# Designing an antibody against the basic helix and loops of NusG

The target is the transcription termination/antitermination protein NusG from a Cloacimonadota bacterium, a transcription factor that associates with RNA polymerase. The binder is an antibody Fv, one heavy-chain and one light-chain variable domain, and residues are numbered sequentially along each chain.

The chemical problem is a mixed surface. One target helix offers H14, K17, A21, H24 and L25, so basic groups sit beside small greasy ones. Next to it, loops expose Y11, P84 and much bare backbone, at S12, G13, S85 and I86. Strands add R9, K60 and M87. A binder therefore needs acids for the positive charges, flat or nonpolar side chains for the tyrosine, proline and methionine, and hydrogen-bonding groups for the backbone.

Target sequence: MSKRWYVIRTYSGHEKKVKDAIEHLLANNNTLKKYFGDILIPSQKTFVIRDGKKLVREKKLFPSYIIIEMEVTPETYNFVLNIPSIMNFLGPNKNPQALSKKEVNRLLGIKEYTEYTKKQERFLIDERVKIIDGAFKDFEGVVNKIDENRGKLSINVTVFGRITPVEVKYEQVESLNK

Starting design: VH: EVQLVQSGPELKKPGASVKVSCKASGYTFTFYYINWVRQAPGQGLEWMGWIDTSSGKPTYADDFKGRFVFSLDTSVSTAYLQISSLKAEDTAVYYCERFDNNPNWGQGTLVTVSS VL: DIQVTQSPSSLSASVGDRVTITCITSTDIEDMLNWYQQKPGKVPKLLISGADTLQPGVPSRFSGSGSGTDFTLTISSLQPEDVATYYCLQLYDDIYTFGQGTKVEIK

Structure prediction before any mutation:
């Protein structure tokens, strides 16, 4: 029999513990292990630029769900349902329903890392910032306006004792808020 | 038989610290999260947070970030709740729970804070 | 944080009456809501998981319904042993929230 992909409902926050428990128990049971494949927690990694550095964040796309590649038999069904923090299989009357090939391909494609645009870092009006690139490099000032659509900031800097608004890109500034 | 046995009642003065223990038996300790739940006298249940018993990583509800610390000793299958800088409003019963579809609760630990 | 509003805060009913307790959440939590019973001096007991799934050993007069934001615990025929405080718990996100509780008494 071929393995299919199924959706398992877990308690929110328990997805990794469930995955780790299944993998641990299967490592010690060669008879059951052959009926199982991959176990995935659907997530997406994004890049966020903050303080001039790239940070990688991981976001769960479907909290409380795990997808598992398995052959369903009475033994494998009972094994899964006896795993701590598993609520049920997704399907009619909570009976396992295999995902279609299209659904599997979409979920596996979502697992692949995608780069979100290096879009707007979150700056606040009146936040103190330092310009780190461009003609006003090393000037300090206060955020006056935020143009999220164009990805730009207006910074009030002091030049010759006068407050001068300077337009900069998000990448050209770093927060001094501390 | 799954059991969670908590340490006995505590009487403390404001400003002191307390450490409540929750010893688990009858199951694989690292397969389950331990929840902590507070119930002040005559009041309802408050979910304080949980601890991942394999990594030791705690998660706290907002009202319990700061003076409340969850910890483990996995060698003796025991979870701990430590409360520092005790206040009168910390007077409550503190429960540990092995969270699951068939949960097991500790018997509760009364912590009384009075001058 | 997901807010949970449980009502009523207390009720008094006669043996045999139908009792209804509700929980309303600030956001859609699907079916991720549990119901607990706490008798005086006892630890809480899980009655219903996942909004509608009755725990083993719980009398069939207890039932749960709802999804999304509106959830109901029903006792079809109140019995003397049902005197307790009832709590819902939302467990949709990583920060769980209890309702304030409903104290049920017999007239």
């Amino acid at each position: 029999m071929s393995k299919r992909w199924y959706v398992i409902r877990t308690y929110s926050g328990h997805e990794k513990k469930v995955k780790d428990a299944i993998e641990h128990l299967l490592a010690n049971n060669n008879t059951l292990k052959k009926y199982f494949g991959d176990i995935l927690i659907p997530s997406q990694k994004t890049f966020v630029i903050r303080d001039g550095k790239k940070l990688v964040r991981e976001k769960k796309l479907f909290p409380s769900y795990i997808i598992i590649e398995m052959e369903v038999t009475p033994e494998t069904y009972n094994f899964v349902l006896n795993i701590p923090s598993i609520m049920n299989f997704l399907g009619p009357n909570k009976n396992p329903q295999a995902l279609s090939k299209k659904e599997v391909n979409r979920l596996l494609g979502i697992k692949e890392y995608t780069e979100y645009t290096k879009k707007q870092e979150r700056f606040l009006i009146d936040e103190r910032v330092k310009i780190i690139d461009g003609a006003f490099k090393d000037f300090e000032g206060v955020v006056n306006k935020i143009d999220e659509n164009r990805g730009k900031l207006s910074i009030n800097v002091t030049v010759f004792g006068r407050i001068t608004p300077v337009e900069v890109k998000y990448e050209q500034v770093e927060s001094l808020n501390k | 038989e799954v059991q969670l046995v908590q340490s006995g009642p505590e009487l403390k003065k404001p400003g002191a610290s307390v450490k409540v223990s929750c010893k688990a038996s009858g199951y694989t300790f690292t397969f389950y999260y331990i929840n902590w739940v507070r119930q002040a006298p005559g009041q309802g249940l408050e979910w304080m947070g949980w601890i991942d018993t394999s990594s030791g990583k705690p998660t706290y509800a907002d009202d319990f970030k700061g003076r409340f610390v969850f910890s483990l000793d996995t060698s003796v299958s025991t979870a701990y709740l430590q409360i520092s800088s005790l206040k009168a409003e910390d007077t409550a019963v503190y429960y540990c729970e092995r969270f699951d579809n068939n949960p097991n609760w500790g018997q509760g630990t009364l912590v009384t804070v009075s001058s | 944080d997901i807010q949970v509003t449980q009502s009523p805060s207390s009720l008094s009913a006669s043996v045999g009456d139908r009792v209804t307790i509700t929980c309303i959440t600030s956001t859609d939590i699907e079916d991720m809501l549990n119901w607990y019973q706490q008798k005086p001096g006892k630890v809480p007991k899980l009655l219903i998981s996942g909004a509608d799934t009755l725990q083993p050993g719980v009398p069939s007069r207890f039932s749960g319904s709802g999804s999304g934001t509106d959830f109901t615990l029903t006792i079809s025929s109140l019995q003397p042993e049902d005197v307790a405080t009832y709590y819902c718990l939302q467990l949709y996100d990583d920060i769980y929230t209890f309702g304030q509780g409903t104290k049920v008494e017999i007239k």

Every structure and every binding outcome here is a computer prediction; nothing has been measured. At each step, mutations are made in the parent sequence, meaning the best design so far.

## 1. Heavy-chain T28K and Y32K with light-chain Y92G

Swap in heavy-chain T28K and Y32K with light-chain Y92G, and the design is predicted to end up a weaker binder. The parent sequence stays as it was. In it, heavy-chain Y32, in CDR-H1, packs against target P84, and light-chain Y92, in CDR-L3, makes a backbone hydrogen bond to S12. T28, also in CDR-H1, has no lasting contact. The model cannot place the three new residues reliably. Losing an aromatic ring beside a proline may hurt, but the mutations arrive together and the blame cannot be divided.

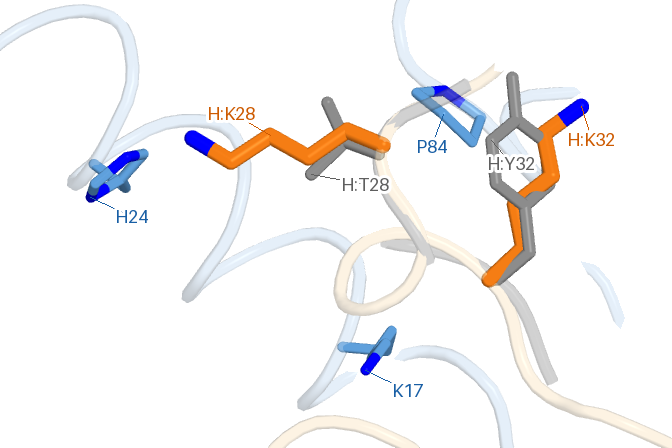
Close-up of heavy-chain Y32K and T28K near target K17, H24 and P84, with old side chains in gray, new ones in orange and target residues in blue. The close-ups each come from a single predicted structure, whose polar contacts are dashed; the text goes by what most predictions agree on, which may be fewer bonds.

## 2. Heavy-chain Y32K, Y33F and F99I

In the variant with heavy-chain Y32K, Y33F and F99I, recognition of the target is predicted to be poorer than in the parent sequence, which is kept. In the parent, Y33 (CDR-H1) packs on H14 and K17, and its side chain hydrogen-bonds to the backbone of G13. F99 (CDR-H3) packs on Y11 and H14. Phenylalanine lacks the hydroxyl needed for the G13 bond, which may contribute. No trustworthy pose is available for the new side chains, so the shares stay unknown, though Y32K is common to both steps so far.

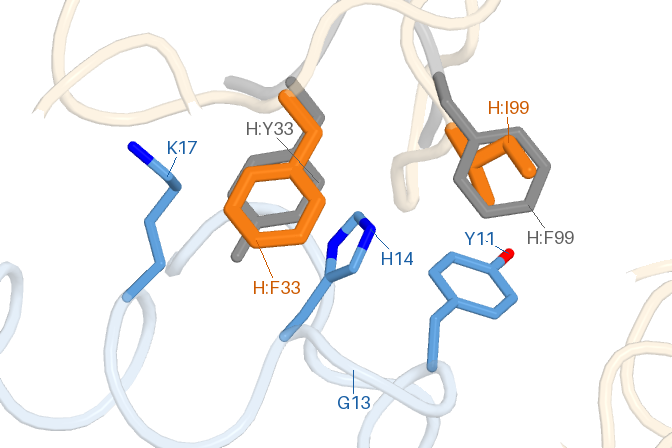
Close-up of heavy-chain Y33F and F99I near target Y11, G13, H14 and K17.

## 3. Heavy-chain Y33T

With heavy-chain Y33T, the association with the target is predicted to improve, and the mutation is carried forward. Threonine still packs on H14 and K17 but gives up the tyrosine's bond to the G13 backbone. Elsewhere, heavy-chain F31 trades P84 for A21 while keeping H24 and L25, and two light-chain hydrogen bonds to S12 disappear, one from the backbone of Y92 and one from the side chain of Y96. On paper this is a net loss of polar contacts, so the contacts do not explain the gain.

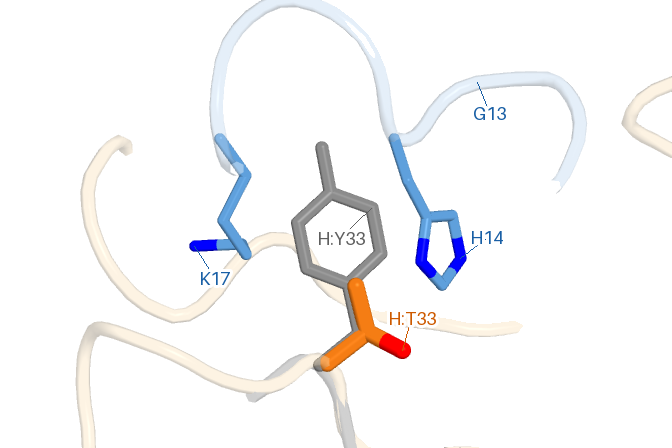
Close-up of heavy-chain Y33T near target G13, H14 and K17.

## 4. Heavy-chain F31L

The heavy-chain F31L variant probably binds about as strongly as the parent sequence, according to the prediction, and is not carried forward. F31, in CDR-H1, lies on the target helix against A21, H24 and L25. Leucine, smaller and not aromatic, keeps only A21. Meanwhile the light-chain bonds to S12 from the Y92 backbone and the Y96 side chain return. The regained bonds may offset the lost packing.

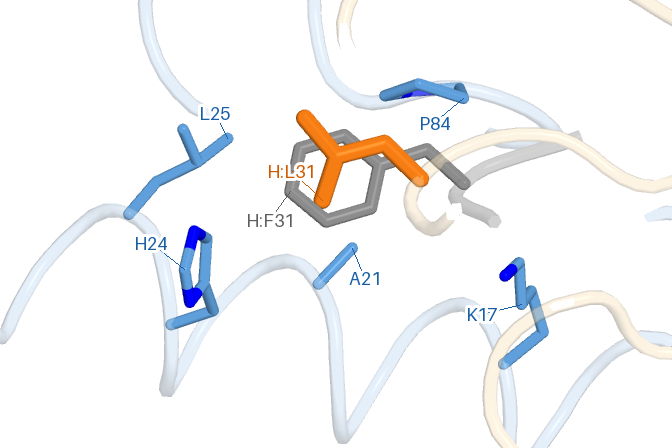
Close-up of heavy-chain F31L near target K17, A21, H24, L25 and P84.

## 5. Heavy-chain T33S

Our model suggests that heavy-chain T33S leaves recognition of the target about the same, so the parent sequence stands. Threonine 33 packs on H14 and K17; serine, one methyl group smaller, only grazes them. That so little changes hints that threonine's packing contributes modestly here.

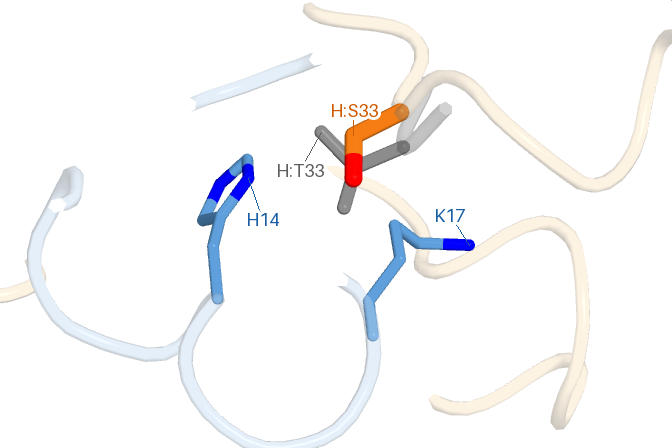
Close-up of heavy-chain T33S near target H14 and K17.

## 6. Heavy-chain W50L and N101M with light-chain D93E

For the variant with heavy-chain W50L and N101M and light-chain D93E, predicted affinity is far lower than that of the parent sequence, which is retained. W50, in CDR-H2, packs on G13. N101, in CDR-H3, does more: its side chain hydrogen-bonds to Y11 and to the backbone of I86, and it also packs on Y11. Light-chain D93 (CDR-L3) merely brushes S12. Methionine cannot replace asparagine's amide hydrogen bonds, a likely part of the large loss. Still, the variant's pose is unreliable, and the three mutations are never separated.

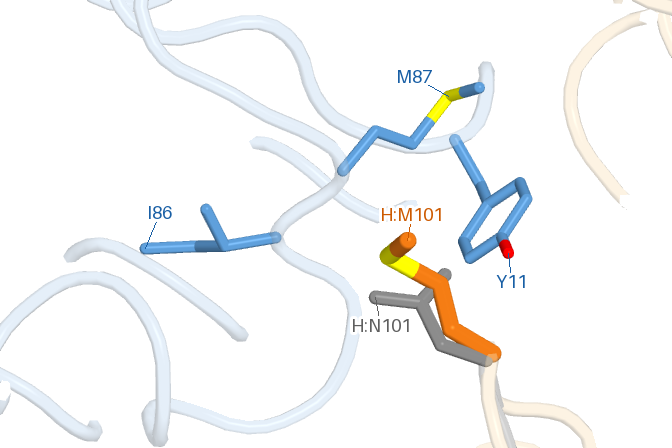
Close-up of heavy-chain N101M near target Y11, I86 and M87, with the variant laid onto the earlier design's pose.

## 7. Heavy-chain T28K with light-chain Y92G

Swap in heavy-chain T28K and light-chain Y92G, and the result is predicted to be a stronger binder. Both mutations join the parent sequence. Threonine 28 has no steady partner, whereas lysine packs on H24, perhaps because its longer side chain can reach the helix. Light-chain Y92 only skims S12 and S64 in this parent, and glycine has no lasting contact, so little is given up there. The pair is not split, so neither mutation earns the credit alone. Both were also present in step 1, alongside Y32K and in a different parent, which casts more suspicion on Y32K.

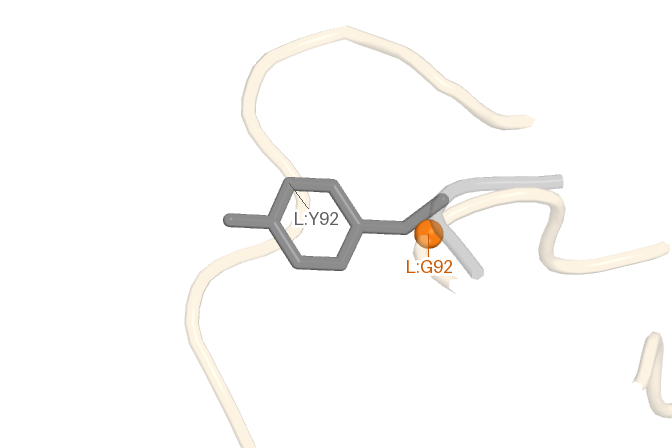
Close-up of light-chain Y92G, with no target residue close enough to be drawn.

## 8. Light-chain G50P

In the light-chain G50P variant, recognition of the target is predicted to be about equal to that of the parent sequence, which does not change. Glycine 50, in CDR-L2, just touches M87, while proline packs on it, one nonpolar side chain against another. In exchange, heavy-chain N101 loses its side-chain bonds to Y11 and to the I86 backbone, along with its packing on Y11, and keeps only a new backbone hydrogen bond to Y11. Gain and loss may roughly cancel.

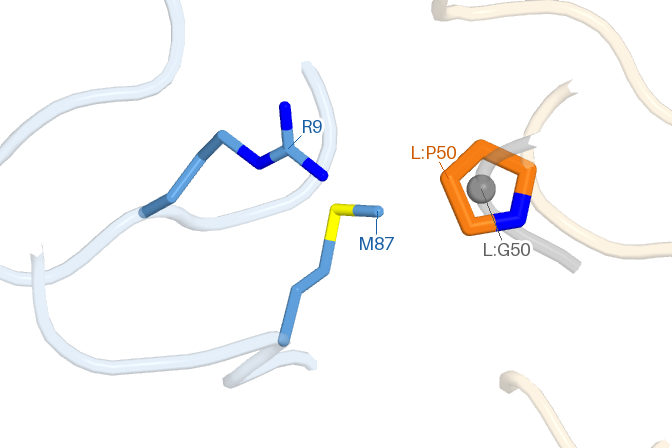
Close-up of light-chain G50P near target R9 and M87.

## 9. Heavy-chain T30S

With heavy-chain T30S, the association with the target seems to hold at about the same predicted level, and the parent sequence is kept. Residue 30, in CDR-H1, reaches K17 through a backbone hydrogen bond, and serine makes the same one. Since the side chain is not the part making this contact, a small change to it probably matters little.

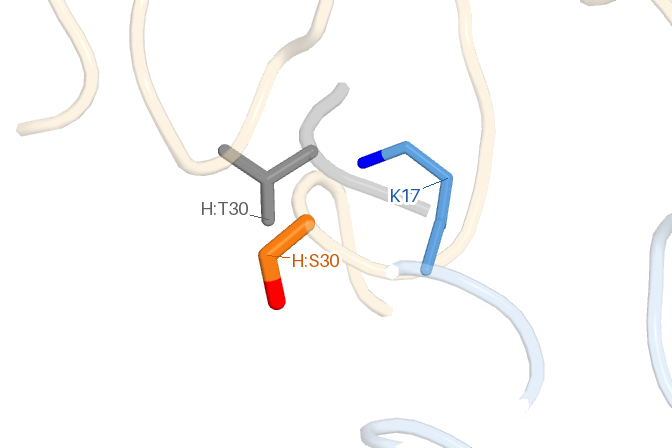
Close-up of heavy-chain T30S near target K17.

## 10. Heavy-chain T33F

The heavy-chain T33F variant probably binds about as strongly as the parent sequence, by prediction, and is not adopted. Phenylalanine packs on H14 and K17 just as threonine does. Nearby in CDR-H2, the hydrogen bond to K17 passes from T53 to S54. With the same partners engaged, an even result is unsurprising.

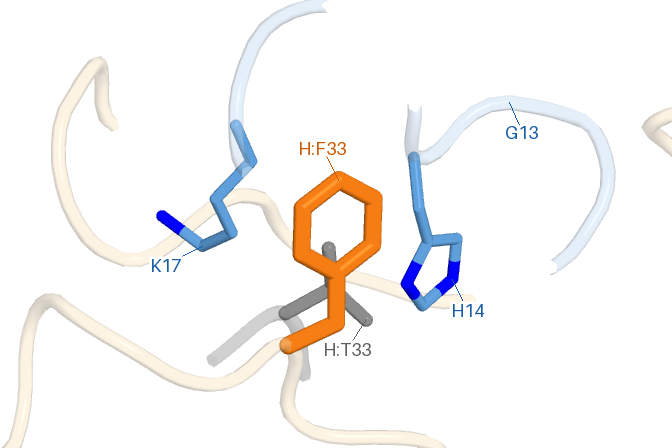
Close-up of heavy-chain T33F near target G13, H14 and K17.

## 11. Heavy-chain D52Q with light-chain G92Y

Our model suggests that heavy-chain D52Q with light-chain G92Y severely hinders recognition of the target, so the parent sequence remains. D52, in CDR-H2, forms a salt bridge with K17. Glutamine is polar but uncharged and cannot form one, which is the likelier source of the damage. G92Y restores the tyrosine of the starting design at a position with no steady contact, yet its share cannot be ruled out, and the variant has no dependable pose.

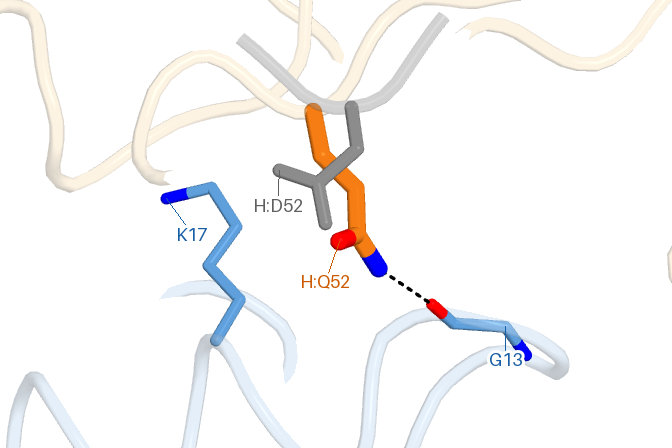
Close-up of heavy-chain D52Q near target G13 and K17.

## 12. Heavy-chain F99I

For the heavy-chain F99I variant, predicted affinity is increased relative to the parent sequence, and isoleucine is carried forward. Phenylalanine 99 packs on Y11 and H14; isoleucine keeps only Y11. Around it, T33 gains a hydrogen bond to H14, S54 gains one to K17, and the backbone of D100 gains one to Y11. On the light chain, M32 stops packing on Y11 and D94 loses its bond to S12. The added polar contacts may outweigh the losses.

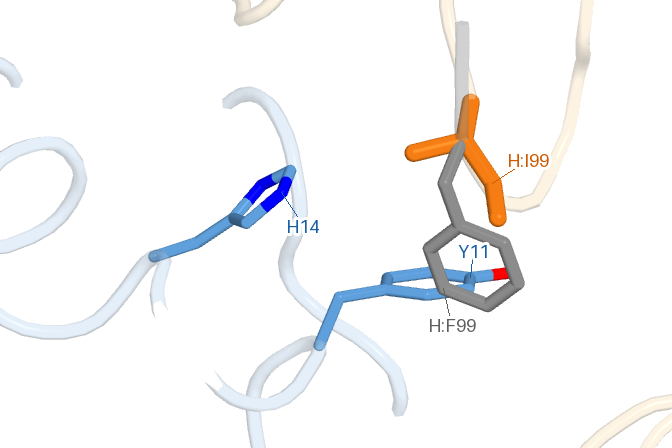
Close-up of heavy-chain F99I near target Y11 and H14.

## 13. Heavy-chain Y32K

Swap in heavy-chain Y32K on its own, and the design is predicted to end up a far weaker binder. The parent sequence keeps its tyrosine. Y32 packs on P84, and the model finds no convincing position for lysine in its place. A charged, non-aromatic chain is probably a poor substitute for a ring against proline. With the mutation now isolated, the losses in steps 1 and 2 look at least partly its doing.

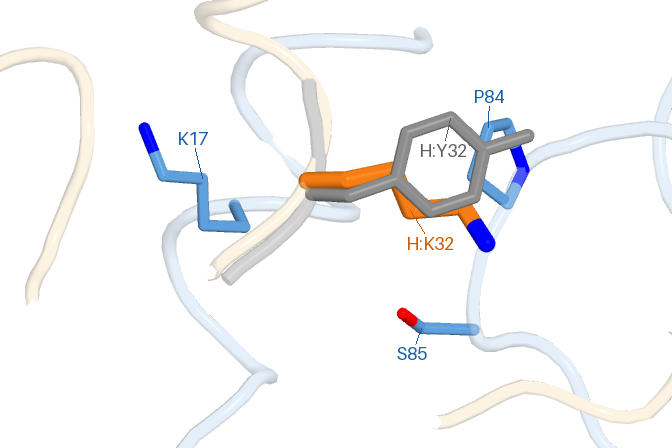
Close-up of heavy-chain Y32K near target K17, P84 and S85.

## 14. Heavy-chain T33F and N102P with light-chain G50P

In the variant with heavy-chain T33F and N102P and light-chain G50P, recognition of the target is predicted to be improved over the parent sequence, and all three mutations are adopted. F33 keeps the packing on H14 and K17 but loses threonine's hydrogen bond to H14. Residue 102, in CDR-H3, has no steady contact before or after. P50 packs on M87, replacing a backbone hydrogen bond from G50 to K94. Light-chain Y96 now packs on Y11, while D52 and T53 of the light chain let go of K94. Extra nonpolar contact may outweigh these polar losses. T33F and G50P each made little difference alone in an earlier parent, and N102P is never tested alone, so the gain belongs to the set.

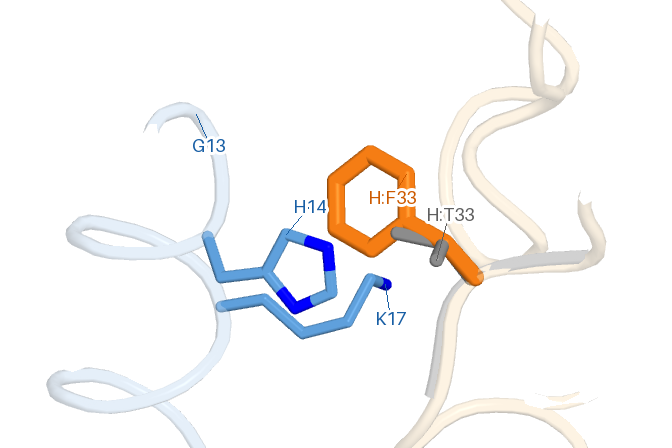
Close-up of heavy-chain T33F near target G13, H14 and K17.

## The final design

The last variant is the best of the run, predicted to bind far better than the starting design, with moderate confidence in its interface. It carries heavy-chain T28K, Y33F, F99I and N102P, and light-chain G50P and Y92G.

Final design: VH: EVQLVQSGPELKKPGASVKVSCKASGYKFTFYFINWVRQAPGQGLEWMGWIDTSSGKPTYADDFKGRFVFSLDTSVSTAYLQISSLKAEDTAVYYCERIDNPPNWGQGTLVTVSS VL: DIQVTQSPSSLSASVGDRVTITCITSTDIEDMLNWYQQKPGKVPKLLISPADTLQPGVPSRFSGSGSGTDFTLTISSLQPEDVATYYCLQLGDDIYTFGQGTKVEIK

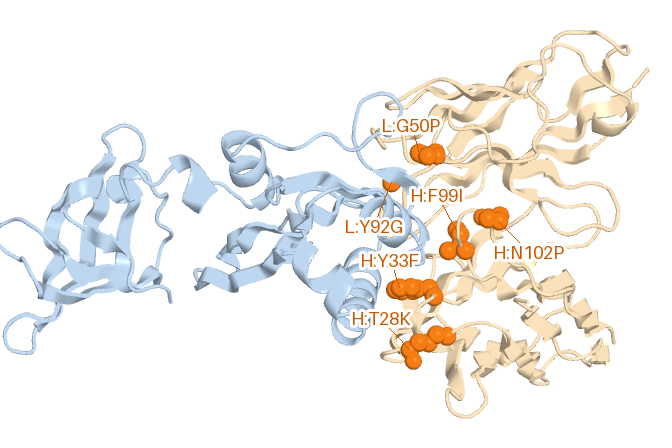
The whole final complex, with the target in pale blue, the binder in pale orange and the side chains that differ from the start as orange spheres.

## What this target wants from a binder

The predictions favor an aromatic residue at heavy-chain 32, against P84. Lysine there is the clearest thing to avoid: it is harmful alone and present in two other losing combinations. They also favor an acid at heavy-chain 52 to pair with K17, although its only replacement was tested alongside a second mutation.

Heavy-chain 33, over H14 and K17, is forgiving: threonine, serine and phenylalanine score alike in one background or another, and phenylalanine sits in the final design. Position 31 wants a nonpolar side chain for the helix, and leucine serves about as well as phenylalanine. Position 30 works through its backbone, so serine can stand in for threonine. At 99, isoleucine against Y11 is favored over phenylalanine. Lysine at 28 can reach H24, but its benefit is tied to light-chain Y92G.

Heavy-chain W50 and N101 are best left alone, since replacing both, with light-chain D93E, is predicted to be very costly, though which one matters most is unknown. On the light chain, proline at 50 suits M87, with a benefit seen only in combination. E30 and D31 pair with R9, and D94 pairs with K60 in the final model; these acids were never varied, but their charge fits this basic surface, and keeping them is the cautious choice.